Engineer: The target is a Bacillus resolvase HTH domain-containing protein: MEKTRRKSKKNTNKKWDDICRQAAVLLEQGLRLKDICKQLDLDTNSLYRQLKSRGIYPLETQEIRIQKNKEKWDSFCEKAVVLQKLGMSYSKISKHLGCHTASLCTELKKRELN
The starting nanobody, numbered sequentially, is: QVQLQESGGGLVQPGGSLRLSCAASGSDIGRFVVGWYRQAPGKQRELVAAILRTGGPLYADSVKGRFTISRDNAKNTVYLQMNSLKPEDTAVYYCTAEKISRWGDYWGQGTQVTVSS

Analyst: All structures and mutation effects here come from computation, not measurement.

Engineer: Round 1 makes L52E and T54S in the binder's CDR2. L52 packs on target E78, K79 and V82, while T54 grazes E78. Should this bind worse than the start?

Analyst: Yes, it is predicted to. E52 forms a salt bridge with K79 but leaves V82 and sits near E78, where like charges probably repel. S54 has no steady contact, and binder R53 loses its backbone hydrogen bond to E78. The start remains our template, the best design so far.

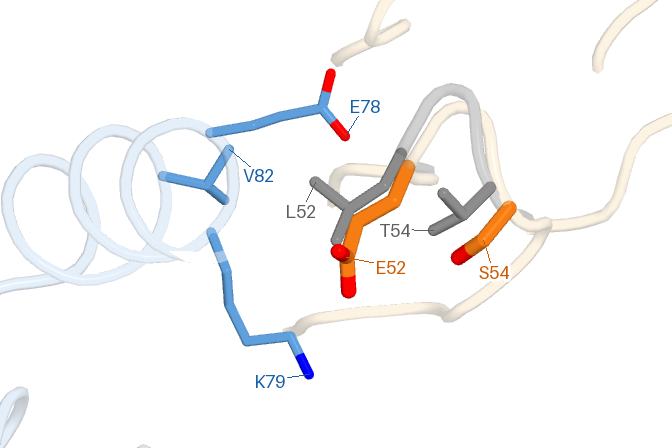
L52E and T54S near E78, K79 and V82, with old side chains gray, new ones orange and target residues blue. Each close-up shows one of several predicted models, with close polar atoms joined by dashes; the text follows the consensus of the predictions, so the two can differ.

Engineer: Evaluate L58W and Y59R in CDR2 with R102I in CDR3: better, worse or equivalent? L58 rests on target K79, V82 and L83, Y59 brushes L86, and R102 has no stable contact.

Analyst: A far worse binder, by prediction. No reliable pose emerges, so contacts cannot explain it.

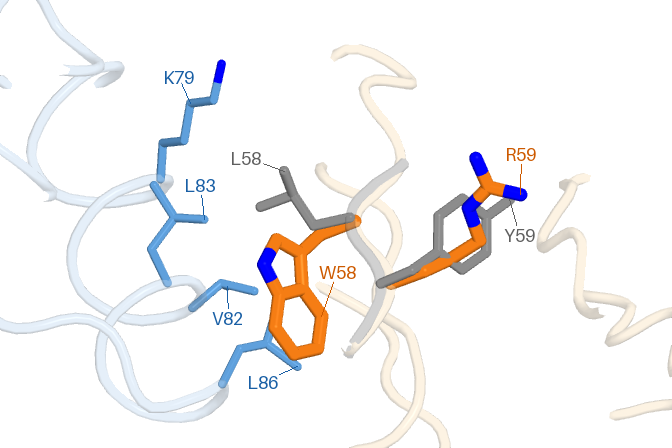
L58W and Y59R overlaid on the earlier pose, near target K79, V82, L83 and L86.

Engineer: Do T54D and CDR3's D105M do anything to binding? T54 only grazes target E78, and D105 has no steady partner.

Analyst: Yes, they strengthen predicted binding, and both enter the template. D54 just reaches target S75 and M105 brushes K85, while binder L52 slips off E78. Such light contacts don't explain the gain.

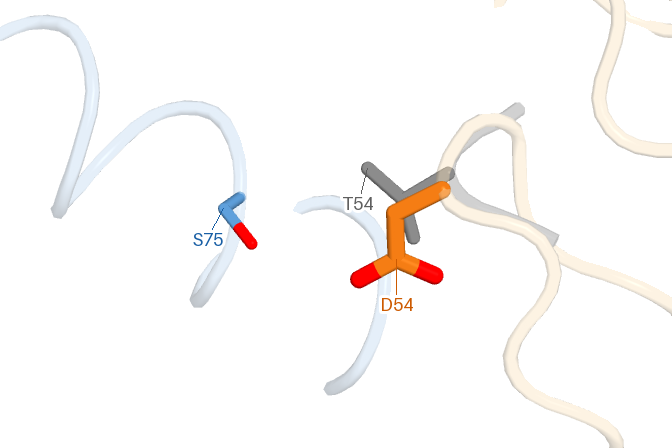
T54D beside target S75.

Engineer: Next come A50R, L52Y and R53Y in CDR2. A50 skims target V82, L52 covers K79 and V82, and R53 holds E78 through packing, a salt bridge and a backbone hydrogen bond. Should binding fall?

Analyst: Yes, the predicted drop is large, with no trustworthy pose. Crowding from larger side chains or the loss of R53's charge could be responsible.

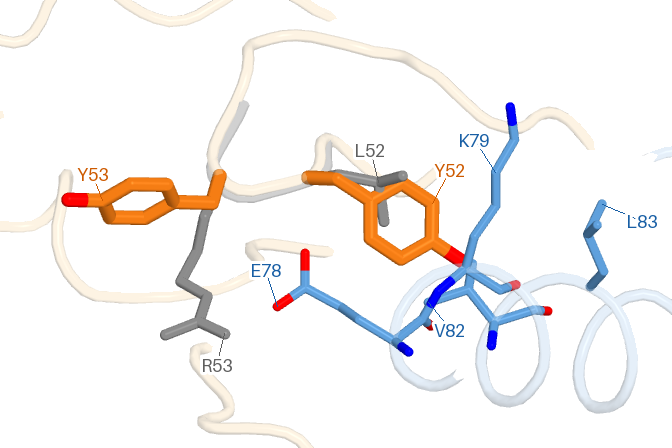
L52Y and R53Y overlaid on the earlier pose, near target E78, K79, V82 and L83.

Engineer: How do L52S and L58E rate? Between them, these leucines cover target K79, V82 and L83.

Analyst: Far worse in the prediction. S52 hardly reaches E78 and K79. E58 keeps V82 and L83 and hydrogen-bonds to target H96, while binder A50 gains V82 and D54 pairs with K79. These additions apparently cannot replace two leucines on a largely nonpolar patch.

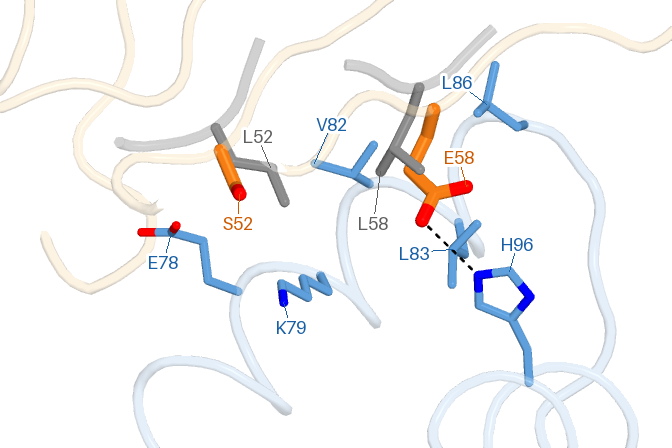
L58E and L52S near target K79, V82, L83 and H96.

Engineer: Do L58Y and CDR3's S101M change anything? L58 lies on target K79, V82 and L83, and S101 has no stable contact.

Analyst: Yes, they weaken modelled binding. M101 packs on target D74, C77, E78, R111 and L113, and binder W103 gains L113. But Y58 retains only L83, and R53 loses its packing and backbone bond with E78. The new CDR3 contacts may pull CDR2 out of place.

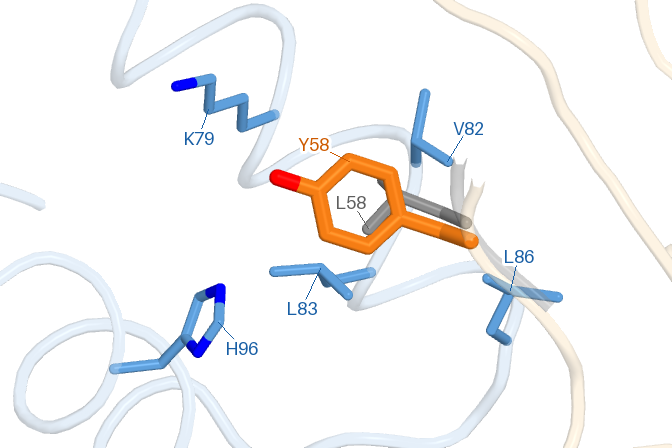
L58Y near target K79, V82 and L83.

Engineer: Round 7 combines V34N in CDR1, L52M, and W103R in CDR3. Only L52 has steady contacts, with target K79 and V82. Should it trail the template?

Analyst: No, it should bind better by prediction, and all three are kept. M52 spans E78, K79 and V82, while R103 packs on target E112 and hydrogen-bonds to its backbone. Binder framework residue Y37 gains a hydrogen bond to K85. N34 makes no steady contact, and R53 keeps only its salt bridge. Flexible methionine and long arginine plausibly add reach, though neither is tested alone.

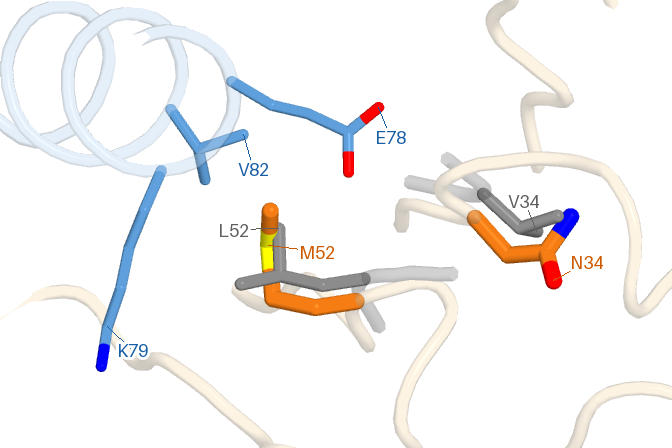
L52M and V34N, with target E78, K79 and V82.

Engineer: Evaluate G56V with L58Y, both in CDR2. G56 has no steady partner, and L58 sits on target K79, V82 and L83.

Analyst: A better predicted binder, and the new template. Y58 keeps all three contacts and adds packing and a hydrogen bond with target H96. V56 grazes K79, binder D54 forms a salt bridge with K79, and V33 eases off E78. Tyrosine offers both a ring and a hydroxyl, but round 6 suggests its fit depends on the rest of the binder.

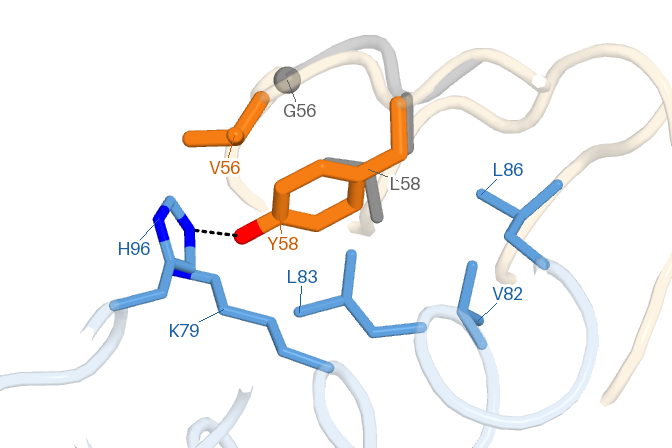
L58Y and G56V near target K79, V82, L83 and H96.

Engineer: Do M52W and Y58L affect binding? M52 spans target E78, K79 and V82, and Y58 stretches from K79 to H96.

Analyst: Yes, they greatly weaken it in the model. W52 adds L83, and binder V33 regains E78, but L58 shifts to V82, L83 and L86, without K79 or H96. The bulky tryptophan may displace its neighbour, so extra contact need not mean better fit.

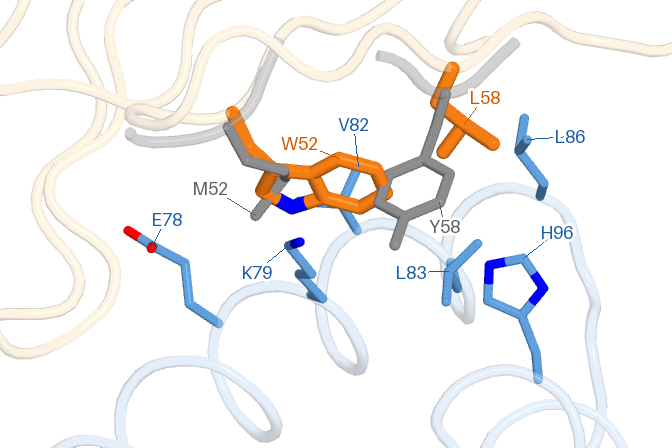
Y58L and M52W near target E78, K79, V82, L83 and L86.

Engineer: Should V56T, Y58L and CDR3's G104I bind worse? V56 brushes target K79, Y58 bonds to H96, and G104 has no stable contact.

Analyst: Yes, prediction puts them below the template. T56 and I104 find no steady partner, and L58 holds only V82 and L83. Binder R103 gains packing on E112, which seemingly cannot offset losing tyrosine's reach.

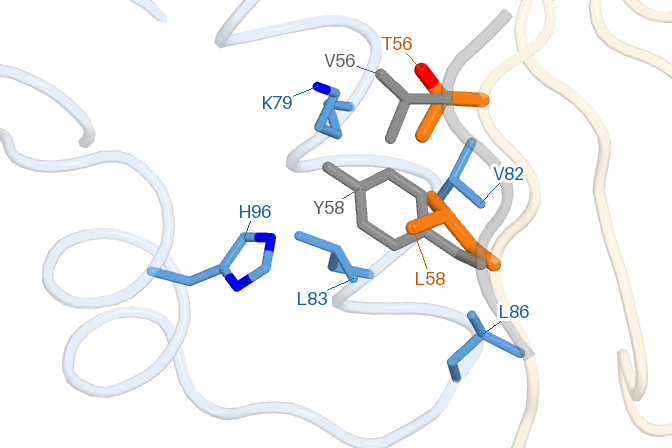
Y58L and V56T near target K79, V82, L83 and H96.

Engineer: What is the verdict on R53H, Y58N and CDR3's I100N? R53 pairs with target E78, Y58 covers K79, V82, L83 and H96, and I100 packs on E78, V81 and L113.

Analyst: Much weaker predicted binding. H53 offers E78 a hydrogen bond instead of a salt bridge, N58 keeps only L83, and N100 scarcely meets E78. Binder Y37 and R103 lose their hydrogen bonds too. Small polar amides probably leave both nonpolar patches poorly covered.

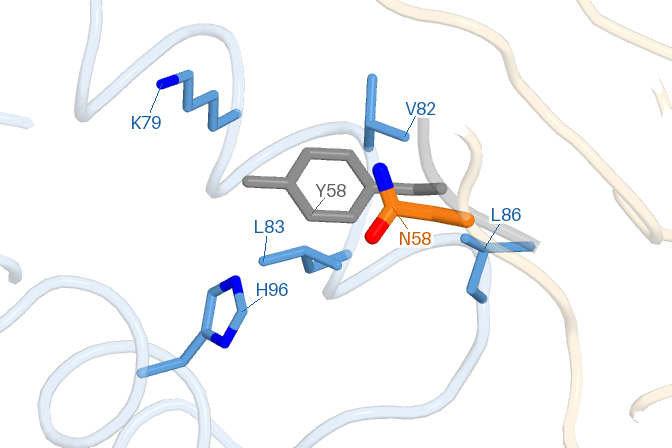
Y58N near target V82, L83 and H96.

Engineer: Does restoring the leucines, M52L and Y58L, matter? Currently M52 reaches target E78 and Y58 reaches H96.

Analyst: Yes, computed binding weakens. The leucines cover K79, V82 and L83 but miss E78 and H96. Binder V33 and R53 gain packing on E78, yet the Y37–K85 and D54–K79 links disappear. Nonpolar coverage alone seems to fall short of the longer pair.

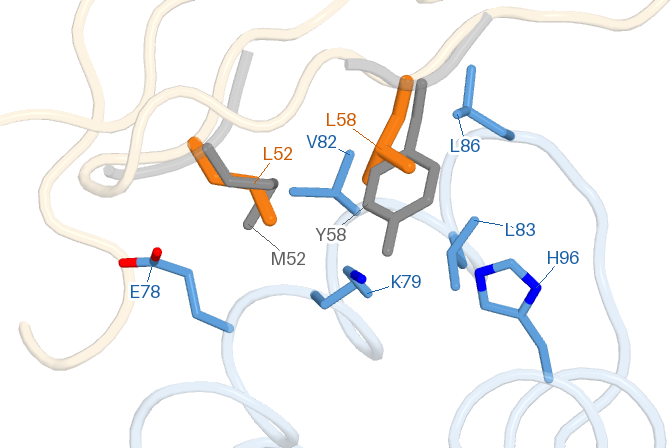
Y58L and M52L near target E78, K79, V82 and H96.

Engineer: Round 13 makes A50M, Y58F and R103I. A50 skims target V82, while Y58 hydrogen-bonds to H96 and R103 to the E112 backbone. Should we expect worse binding?

Analyst: Yes, far worse in the model. M50 packs on V82, and F58 retains K79, V82 and L83 but loses H96. I103 has no steady contact. Neither phenylalanine nor isoleucine can make those side-chain hydrogen bonds, a likely cost, though M50 may also contribute.

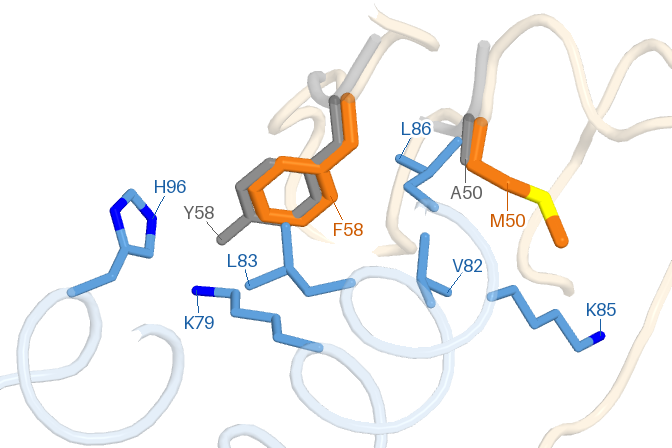
Y58F and A50M near target V82, L83 and H96.

Engineer: Better, worse or equivalent for V56D with Y58E? V56 grazes target K79, and Y58 covers K79, V82, L83 and H96.

Analyst: Worse, as predicted binders go. Both acids form salt bridges with K79, and E58 still hydrogen-bonds to H96 but leaves V82. Binder D54 loses K79, and M52 loses E78 as V33 gains it. Three acids probably compete for one lysine while nonpolar coverage shrinks.

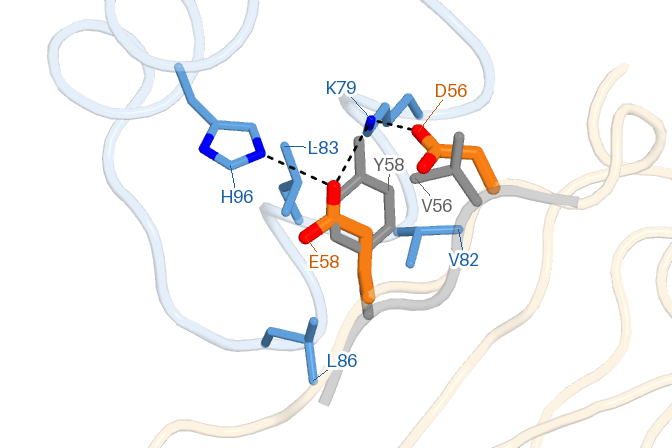
Y58E and V56D near target K79, V82, L83 and H96.

Engineer: Do M52I and Y58Q make a difference? Both current residues pack on target K79 and V82, and Y58 also bonds to H96.

Analyst: Yes, predicted binding falls sharply. I52 keeps E78 and K79 but misses V82, while Q58 holds only V82 and L83. Binder V33 and R53 gain packing on E78. Branched isoleucine may lack methionine's reach, and glutamine supplies neither a ring nor the H96 bond.

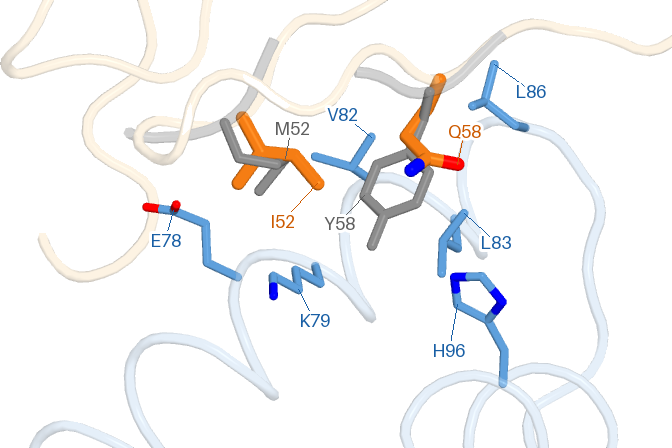
Y58Q and M52I near target K79, V82, L83 and H96.

Engineer: Should R53Y with R103N bind worse? R53 forms the salt bridge to target E78, and R103 bonds to the E112 backbone.

Analyst: Yes, the prediction is worse. Y53 merely packs on E78, and N103 just brushes target L113. Both acidic sites lose a long, positive partner, which likely explains the decline.

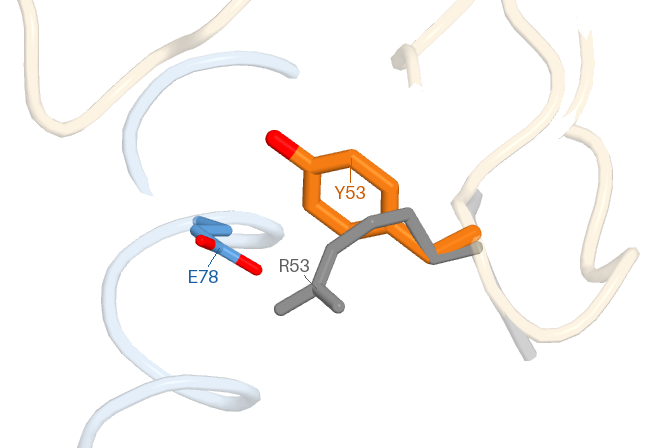
R53Y beside target E78.

Engineer: Evaluate R53F, Y58F and I100V. The present residues hold target E78, H96 and the V81/L113 patch, respectively.

Analyst: A far worse predicted binder, without a dependable pose. The mutations remove a charge, a hydroxyl and some nonpolar bulk, but their effects cannot be separated.

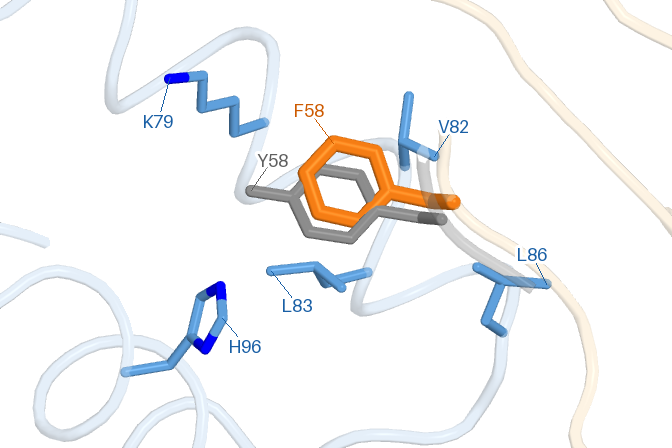
Y58F near target K79, V82, L83 and H96.

Engineer: Do CDR1's V33I and V56T do anything? V33 lightly touches target E78 and V82, and V56 grazes K79.

Analyst: Not really, they are predicted to be neutral, so the template stays. I33 packs on E78 and V82, and T56 still grazes K79. These peripheral positions seem to tolerate conservative changes.

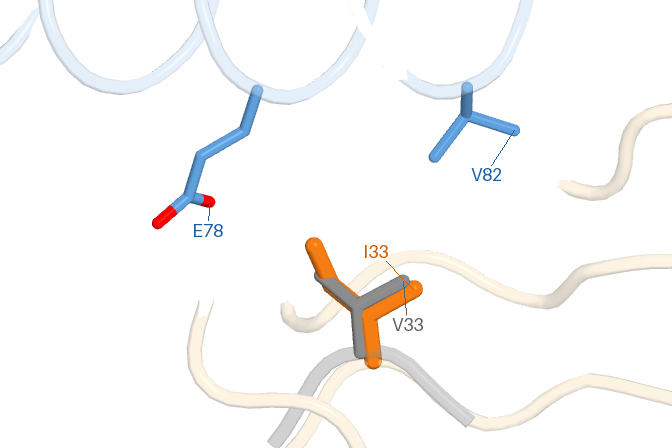
V33I beside target E78 and V82.

Engineer: Should R53H, Y59E and I100D bind worse? R53 pairs with target E78, Y59 brushes L86, and I100 packs on E78, V81 and L113.

Analyst: Yes, the model puts them far below the template. H53 hydrogen-bonds to E78, E59 still brushes L86, and D100 has no steady contact. Binder V33 gains E78, but Y37 and R103 lose their hydrogen bonds and Y58 leaves V82. Aspartate probably suits neither the nonpolar patch nor nearby E78.

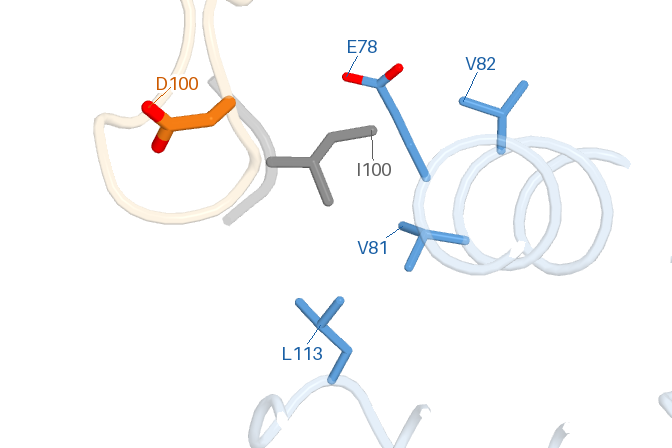
I100D near target E78, V81 and L113.

Engineer: Which design is best overall?

Analyst: The round 8 template, predicted to bind far better than the start, with a confidently modelled interface. It carries V34N, L52M, T54D, G56V, L58Y, W103R and D105M: QVQLQESGGGLVQPGGSLRLSCAASGSDIGRFVNGWYRQAPGKQRELVAAIMRDGVPYYADSVKGRFTISRDNAKNTVYLQMNSLKPEDTAVYYCTAEKISRRGMYWGQGTQVTVSS

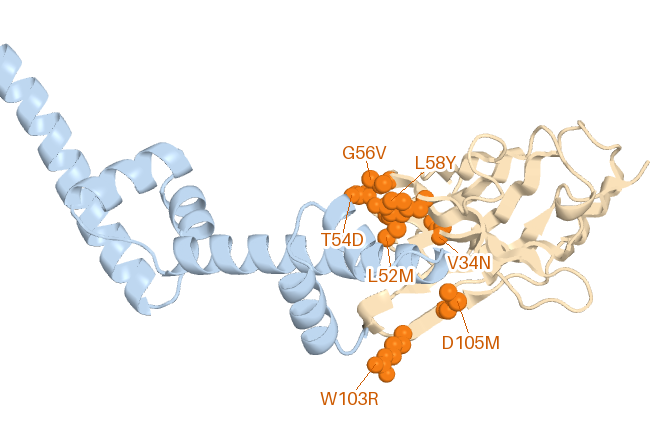
The final complex, with target pale blue, binder pale orange and mutated side chains as orange spheres.

Engineer: What does this target want from a binder?

Analyst: The predictions favor nonpolar coverage of its helical face, ringed by polar partners. In the binder, that means flexible M52 across target E78, K79 and V82, Y58 on V82 and L83 with a hydrogen bond to H96, I100 against V81 and L113, and framework L47 on K85 and L86. Around these, binder R53, D54 and E98 pair with target E78, K79 and K85, respectively, while Y37 hydrogen-bonds to K85 and R103 to the E112 backbone.

They disfavor acidic, tiny, beta-branched or aromatic residues at binder position 52, replacing Y58, small polar residues at 100, giving up either arginine, and crowding acids around target K79. Since the mutations come in groups, each individual preference remains an inference.